The target was thioredoxin domain-containing protein 17 from Brachionus, and the binder was a nanobody aimed at a patch of strand, helix and loop on its surface.

Target sequence: MAKQSVFYSLKELKTYLNSIESVNRSIFILFTGNKDLPNEQSWCPDCNVADPVVKKCLEFLSEDSEFITCFVGDRPTWKNPQNEFRTDRDIQLKCIPTLVQWKKNKVLKEDQCADEALVQMLFEG

Starting nanobody: QVQLVESGGGLVQAEGSLRLSCLVSGDNFSTNPLGWYRQAPGKQREFVARIYVGGSTEYADSVRGRFTISKDNSKKTLYLQMGSLQPEDTAVYYCRLDLFEPYWGQGTQVTVSS

In silico complex, binder last:
């Protein structure tokens, strides 16, 4: 099973990514909206559609891969054009959900993240 | 597989203290946020405290100043030190490991008598 990590801030995500820069493994990051108790549903409808598809596809990751979930905020935080993920020079996130292979130019956006075949292709390489 | 096992619950008098422990199996302990939640009878499960990977902490307003979350990476154990306990703190307490799909423990009962 691929290693899994969760982050709620850009600072912690970037600190972690820097700490593993020398590790030779494939890194995949899902940027998604925050979830609320009690129902564990996100304010982001597209994220709620994508999550079960991405979860199902985790079995296609190699054991030496890492899957990172990064929560970008609640709805007001995400809709703010000054959201740190939107403005960051390296991330420049435009939409959620967004699933990327880190340091490769492979990106799935929005409804693509709910397409099992596309997610599987991304994870398998 | 990831398993979370809570312990340390029990019956305690008001104004008393308890320390809850949560032993986490697997490789995900030190690299993911960990938290405590609770569910009183007839209520929805609610957030109590969280410790982030970098060590920062977050608390529900109802417990701030009375409860302290901490962890020991070498023992793969999450703790909740509960002080100044009140009857309103009576609940089943669950630990949670934040992964893409979170893992929950079975819960441990804390009962605070007046």
């Amino acid at each position: 099973m691929a290693k899994q990590s969760v982050f709620y801030s850009l600072k912690e995500l970037k600190t972690y990514l820097n700490s593993i820069e020398s590790v030779n493994r494939s890194i995949f990051i899902l940027f998604t909206g925050n979830k609320d108790l009690p129902n564990e549903q996100s304010w982001c409808p597209d994220c709620n559609v994508a999550d079960p598809v991405v979860k199902k596809c985790l079995e296609f990751l190699s054991e030496d891969s890492e899957f990172i979930t990064c929560f970008v905020g609640d709805r007001p935080t995400w809709k703010n054009p000054q959201n740190e993920f939107r403005t960051d020079r390296d991330i420049q996130l435009k939409c959620i959900p967004t699933l990327v292979q880190w340091k490769k130019n492979k990106v799935l956006k929005e409804d693509q993240c709910a397409d099992e075949a596309l997610v599987q292709m991304l994870f398998e390489g | 597989q990831v398993q979370l096992v809570e312990s340390g619950g029990g019956l305690v008098q008001a104004e008393g203290s308890l320390r809850l422990s949560c032993l986490v199996s697997g490789d995900n302990f030190s690299t993911n946020p960990l938290g405590w939640y609770r569910q009183a009878p007839g209520k929805q499960r609610e957030f109590v405290a969280r410790i982030y990977v970098g060590g920062s902490t977050e608390y529900a307003d109802s417990v701030r100043g009375r409860f302290t979350i901490s962890k020991d990476n070498s023992k793969k154990t999450l703790y909740l030190q509960m002080g100044s306990l009140q009857p309103e703190d009576t609940a089943v307490y669950y630990c949670r490991l934040d992964l893409f799909e979170p893992y929950w423990g079975q819960g441990t009962q804390v009962t605070v008598s007046s």

The site took in the target's strand residues Q4 to F7, L30, F67 and T69, helical residues E12, D51, V54, K55 and L58, and loop residues Y8 and D36 to E40. Numbering runs sequentially along each chain, not by an antibody scheme, and every mutation was in the binder. All structures and outcomes here were computed by a model, so they are plausible but unverified by experiment.

The first design, Y52R in CDR2, was predicted to be neutral. Arginine lay against target Y8, as tyrosine had, and added a salt bridge to target E12. That exposed charge pair apparently earned little, and the starting nanobody remained the running best.

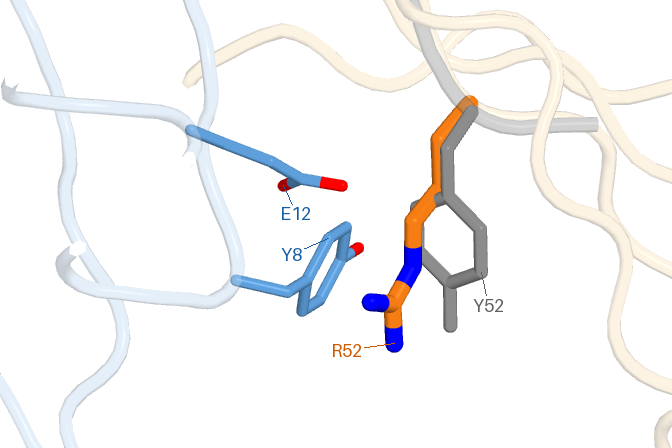
Y52R beside target Y8 and E12, with the old side chain gray, the new one orange and target residues blue. These views use one predicted model apiece and draw its polar contacts as dashes; the text follows the consensus of the predictions, so the two can differ.

With Y52I/E101I, the modelled interface improved. Binder I52 still packed on target Y8. In CDR3, E101 had leaned on target K55, whereas I101 reached target L58 and made a backbone hydrogen bond to target Q4. The pose shifted, bringing binder V53 onto target F7 and E12. Neither mutation could take sole credit, and both entered the running best.

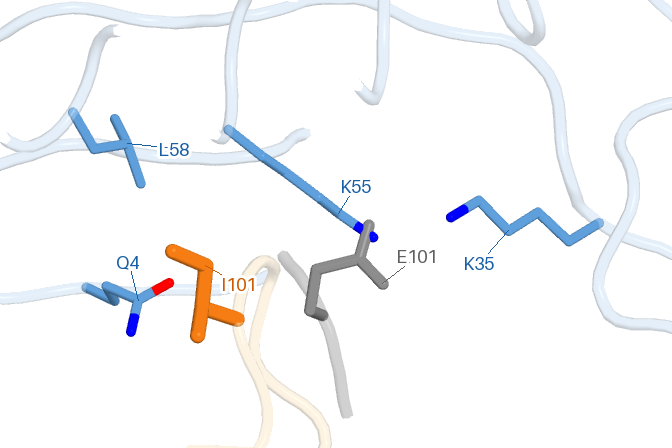
E101I with target Q4, K35, K55 and L58.

D98F/F100L was strongly disfavored by the calculation, which found no reliable binding mode. Binder D98 had only grazed target V6, but F100 had nestled among target L30, D51, V54, K55, L58 and F67. Leucine may have underfilled that largely nonpolar pocket, though the bulky F98 could also have interfered.

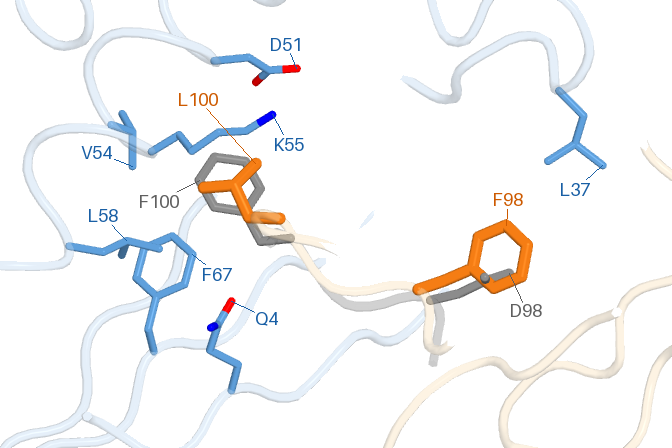
D98F/F100L with target Q4, D51, V54, K55, L58 and F67.

E58Q, in CDR2, brought a predicted gain and joined the running best. The glutamate had made no lasting contact, and glutamine merely brushed target Y8. However, binder R50 now packed against Y8 and hydrogen-bonded to it. Perhaps removing a negative charge freed that arginine to face the target.

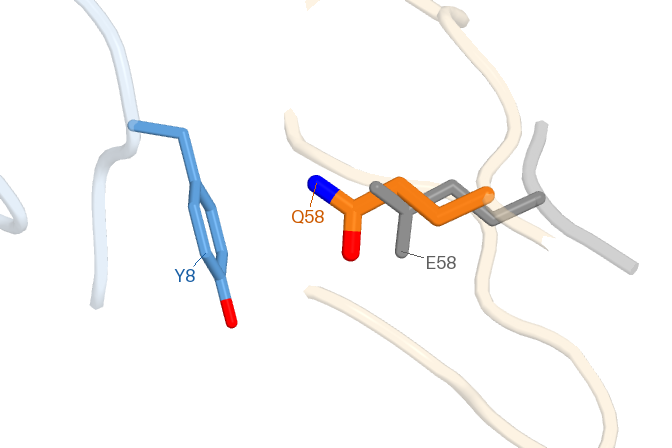
E58Q near target Y8.

I52Y/G54S underperformed badly in silico. Binder S54 made a hydrogen bond to target E12, which glycine had hardly reached, and Y52 kept the contact with target Y8. Yet binder R50 lost its bond to Y8, and V53 left target F7 and E12, suggesting a crowded CDR2.

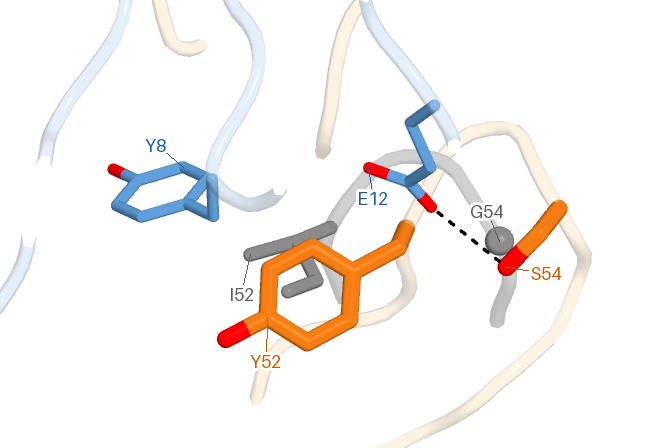
I52Y/G54S with target Y8 and E12.

Reverting I101E alone caused a large predicted loss. Glutamate formed a salt bridge with target K55 but gave up isoleucine's contacts with target Q4 and L58, while binder R50 and I52 came off target Y8. The charge pair seemed a poor trade for those contacts.

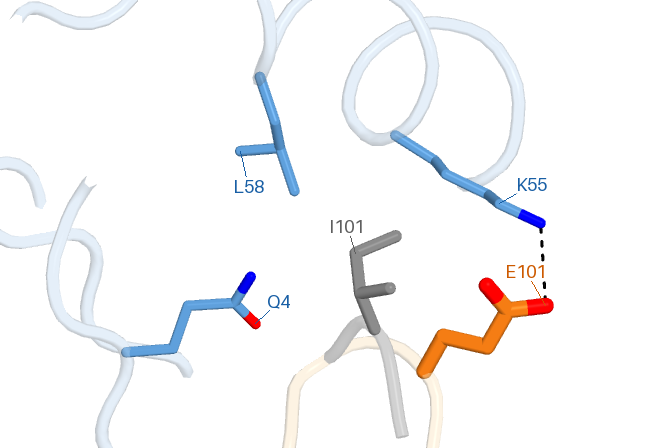
I101E with target Q4, K55 and L58.

N32V, in CDR1, was predicted to be harmless and left the running best unchanged. Asparagine had skimmed target Q4, S5 and V6, and valine skimmed only Q4. Binder R50 lost its hydrogen bond to target Y8 at no evident cost, so that bond alone did not decide outcomes.

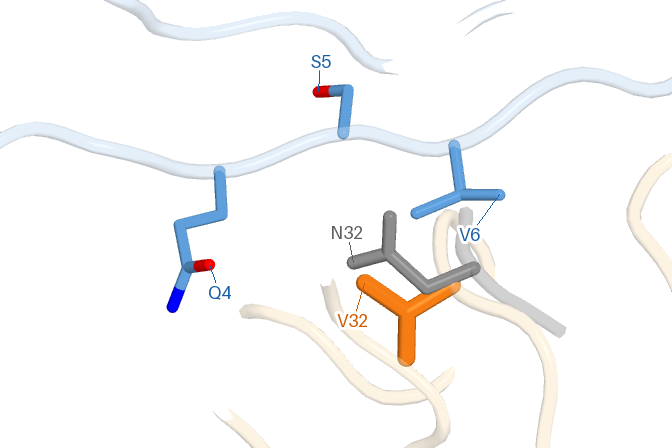
N32V beside target Q4, S5 and V6.

L99R/F100G was predicted to be very harmful, leaving no dependable model of the complex. Binder L99 had rested on target Q4, and F100 had filled the pocket by target L30 and F67. Glycine has no side chain to offer that pocket, a likely cause, although the new charge may have contributed.

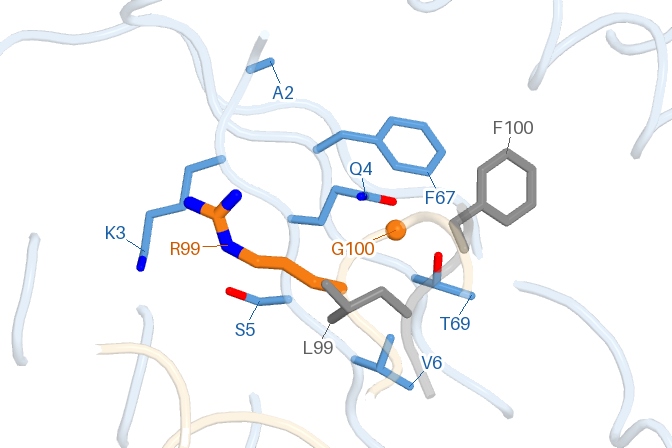
L99R/F100G laid onto the earlier design's pose, with target Q4, S5, V6, F67 and T69.

The modelled interface deteriorated with Q58V/F100M. Binder residue 58 traded a faint touch on target Y8 for one on target L37, and R50 left Y8. Methionine retained phenylalanine's contacts with target K55, L58 and F67 but missed L30, D51 and V54. A flexible chain probably filled the pocket less well than a flat ring.

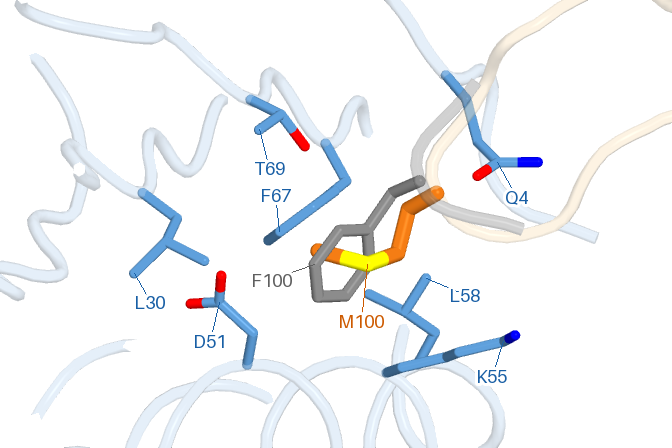
F100M with target L30, D51, K55, L58 and F67.

P33Y/F100Y was heavily disfavored. Binder Y100 kept the pocket contacts and added hydrogen bonds to target D51. But Y33 lost proline's packing on target V6, and although it touched target Y8, binder R50 and I52 no longer did. Either crowding at Y8 or burial of a hydroxyl in the pocket could have been responsible.

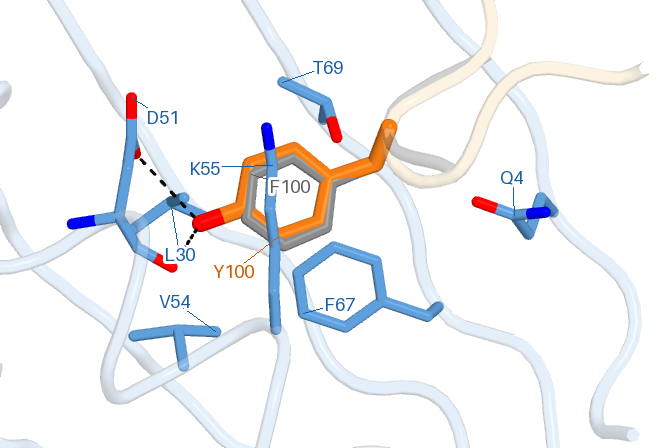
F100Y with target L30, D51, V54, K55 and F67.

V53R/I101R fell far behind in silico, with no trustworthy placement on the target. Binder V53 had packed on target F7 and E12, and I101 on target Q4, K55 and L58. Long, charged arginines may have fitted these spots poorly, particularly beside the positive K55.

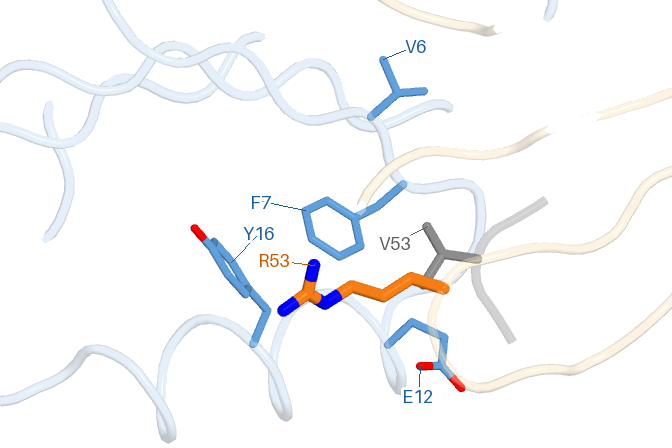
V53R with target V6, F7, E12 and Y16.

D98T on its own produced a steep predicted loss. Aspartate had scarcely met target V6, and threonine held no contact, so the site itself explained little. The pose moved, however, taking binder P33 off target V6 and R50 off target Y8. D98 may have helped position the binder's loops.

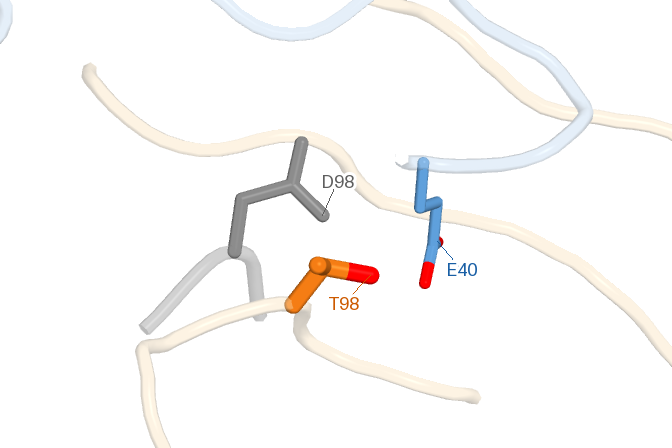
D98T with target E40.

I52Y, this time without G54S, was again predicted to be very harmful. Either side chain packed on target Y8, but with tyrosine, binder R50 lost Y8 and V53 lost target F7. The tyrosine was therefore enough to do the damage, plausibly by displacing its neighbors.

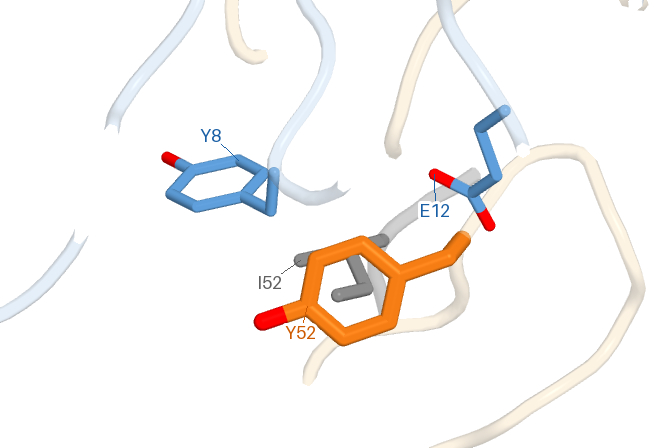
I52Y with target Y8 and E12.

The calculation also disfavored I52M/L99A. Binder M52 still met target Y8, and A99 still met target Q4. Once more, R50 and V53 lost their hold on target Y8 and F7. That resemblance to the tyrosine result hinted that methionine was too long, though the alanine's share was unresolved.

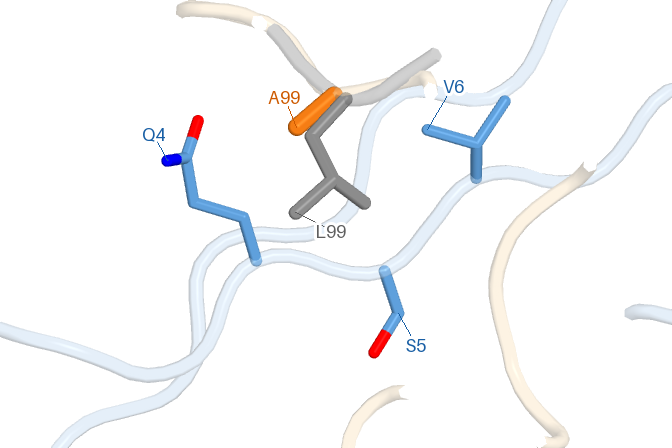
L99A with target Q4, S5 and V6.

L99Y/I101E underperformed in silico. Binder Y99 packed on target Q4 as leucine had, while E101 again exchanged target Q4 and L58 for a salt bridge with K55. The setback was smaller than with I101E alone, so tyrosine may have compensated in part.

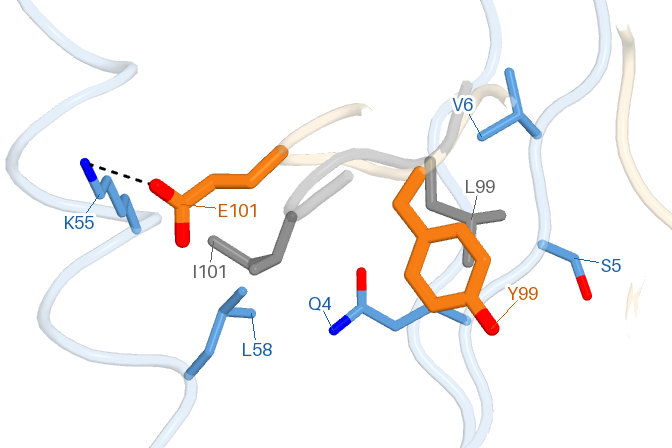
L99Y/I101E with target Q4, S5, V6, K55 and L58.

I52V/I101T was favored by the calculation and became the running best. Binder V52 preserved the packing on target Y8 with less bulk. T101 gave up target K55 and L58, but kept the backbone bond to target Q4 and added a side-chain one. The framework also engaged the target's loop: binder Q44 packed on P38, and R45 bonded backbone to backbone with N39 and took over the salt bridge to E40 from binder R96. The gain belonged to the pair.

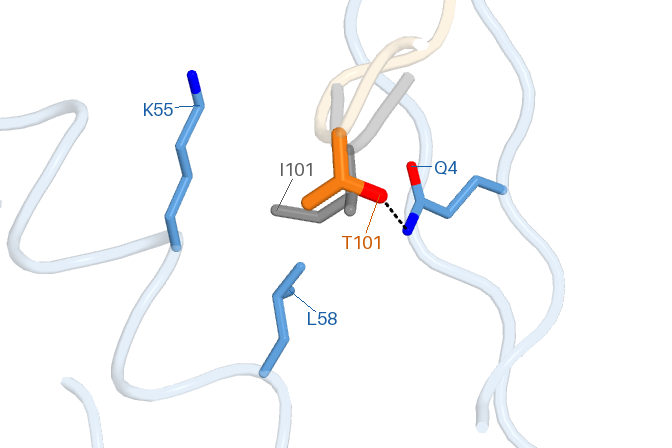
I101T with target Q4, K55 and L58.

R50N/Q58G gave a large predicted loss. Binder R50 had packed on and hydrogen-bonded to target Y8 while forming a salt bridge with target D36, and Q58 had grazed Y8. Neither replacement held a contact, and framework contacts with target N39 and E40 were lost too. Asparagine was probably too short to bridge Y8 and D36, and lacked the charge.

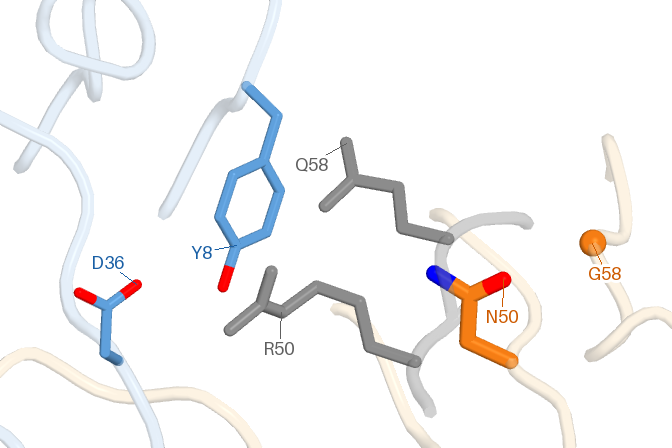
R50N/Q58G with target Y8 and D36.

N32V, tried on the newer running best, was now predicted to be harmful. Valine lost asparagine's light touch on target Q4 to V6. Binder D98, which by then packed on and hydrogen-bonded to target Y8, let go, and F47 left target D36. A mutation tolerated earlier thus seemed to depend on its surroundings.

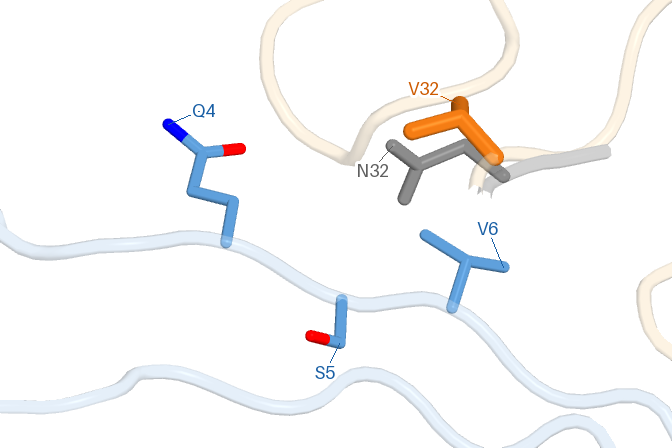
N32V near target Q4, S5 and V6.

With D98L/L99Y, the modelled interface deteriorated sharply. Leucine could not reproduce D98's hydrogen bond to target Y8 and made no stable contact, while Y99 only brushed target V6 instead of packing on Q4. The pose shifted, and binder Q44 and R45 left target P38 and N39. Losing the aspartate was a likely contributor, given the D98T result.

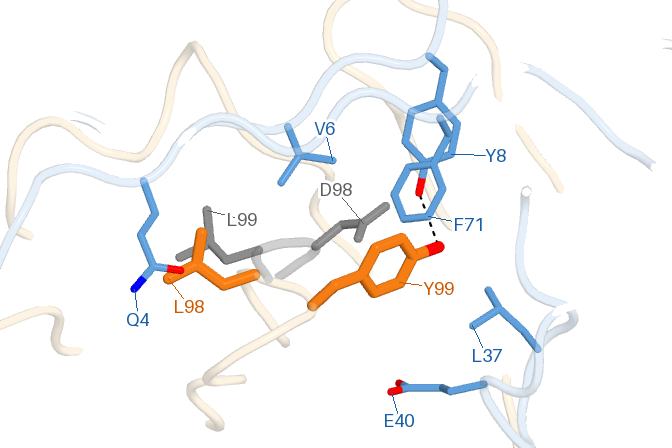
D98L/L99Y with target Q4, V6, Y8, L37 and E40.

The best design overall was therefore the one produced by I52V/I101T, which differed from the start by Y52V/E58Q/E101T. It far outperformed the starting nanobody in silico, and its interface was modelled with confidence.

Final nanobody: QVQLVESGGGLVQAEGSLRLSCLVSGDNFSTNPLGWYRQAPGKQREFVARIVVGGSTQYADSVRGRFTISKDNSKKTLYLQMGSLQPEDTAVYYCRLDLFTPYWGQGTQVTVSS

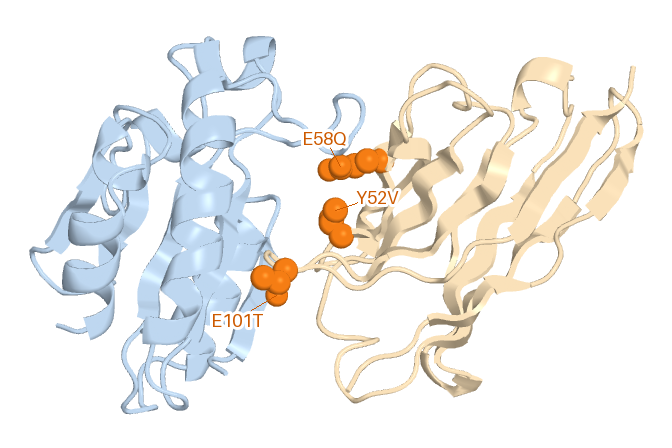
The final complex, with the target pale blue, the binder pale orange and side chains that differ from the start as orange spheres.

So what did this target want? The predictions favored phenylalanine at binder position 100, filling the pocket around target L30, V54, L58 and F67, although every replacement came with a second mutation. Beside it, they favored an uncharged, branched residue at 101 that kept hold of target Q4. Around target Y8, they preferred a compact valine or isoleucine at binder 52 and neutral glutamine at 58, while retaining P33, V53, the long, positive R50 and the small, acidic D98. Binder N32 was worth keeping, as were the framework contacts from Q44 and R45 to the target's P38 to E40 loop.

The things to avoid were bulk at binder 52, charge at 101, and replacing D98 or F100. Above all, a new salt bridge or hydrogen bond was no guarantee of a predicted gain, especially when it came at the expense of the packing around target Y8.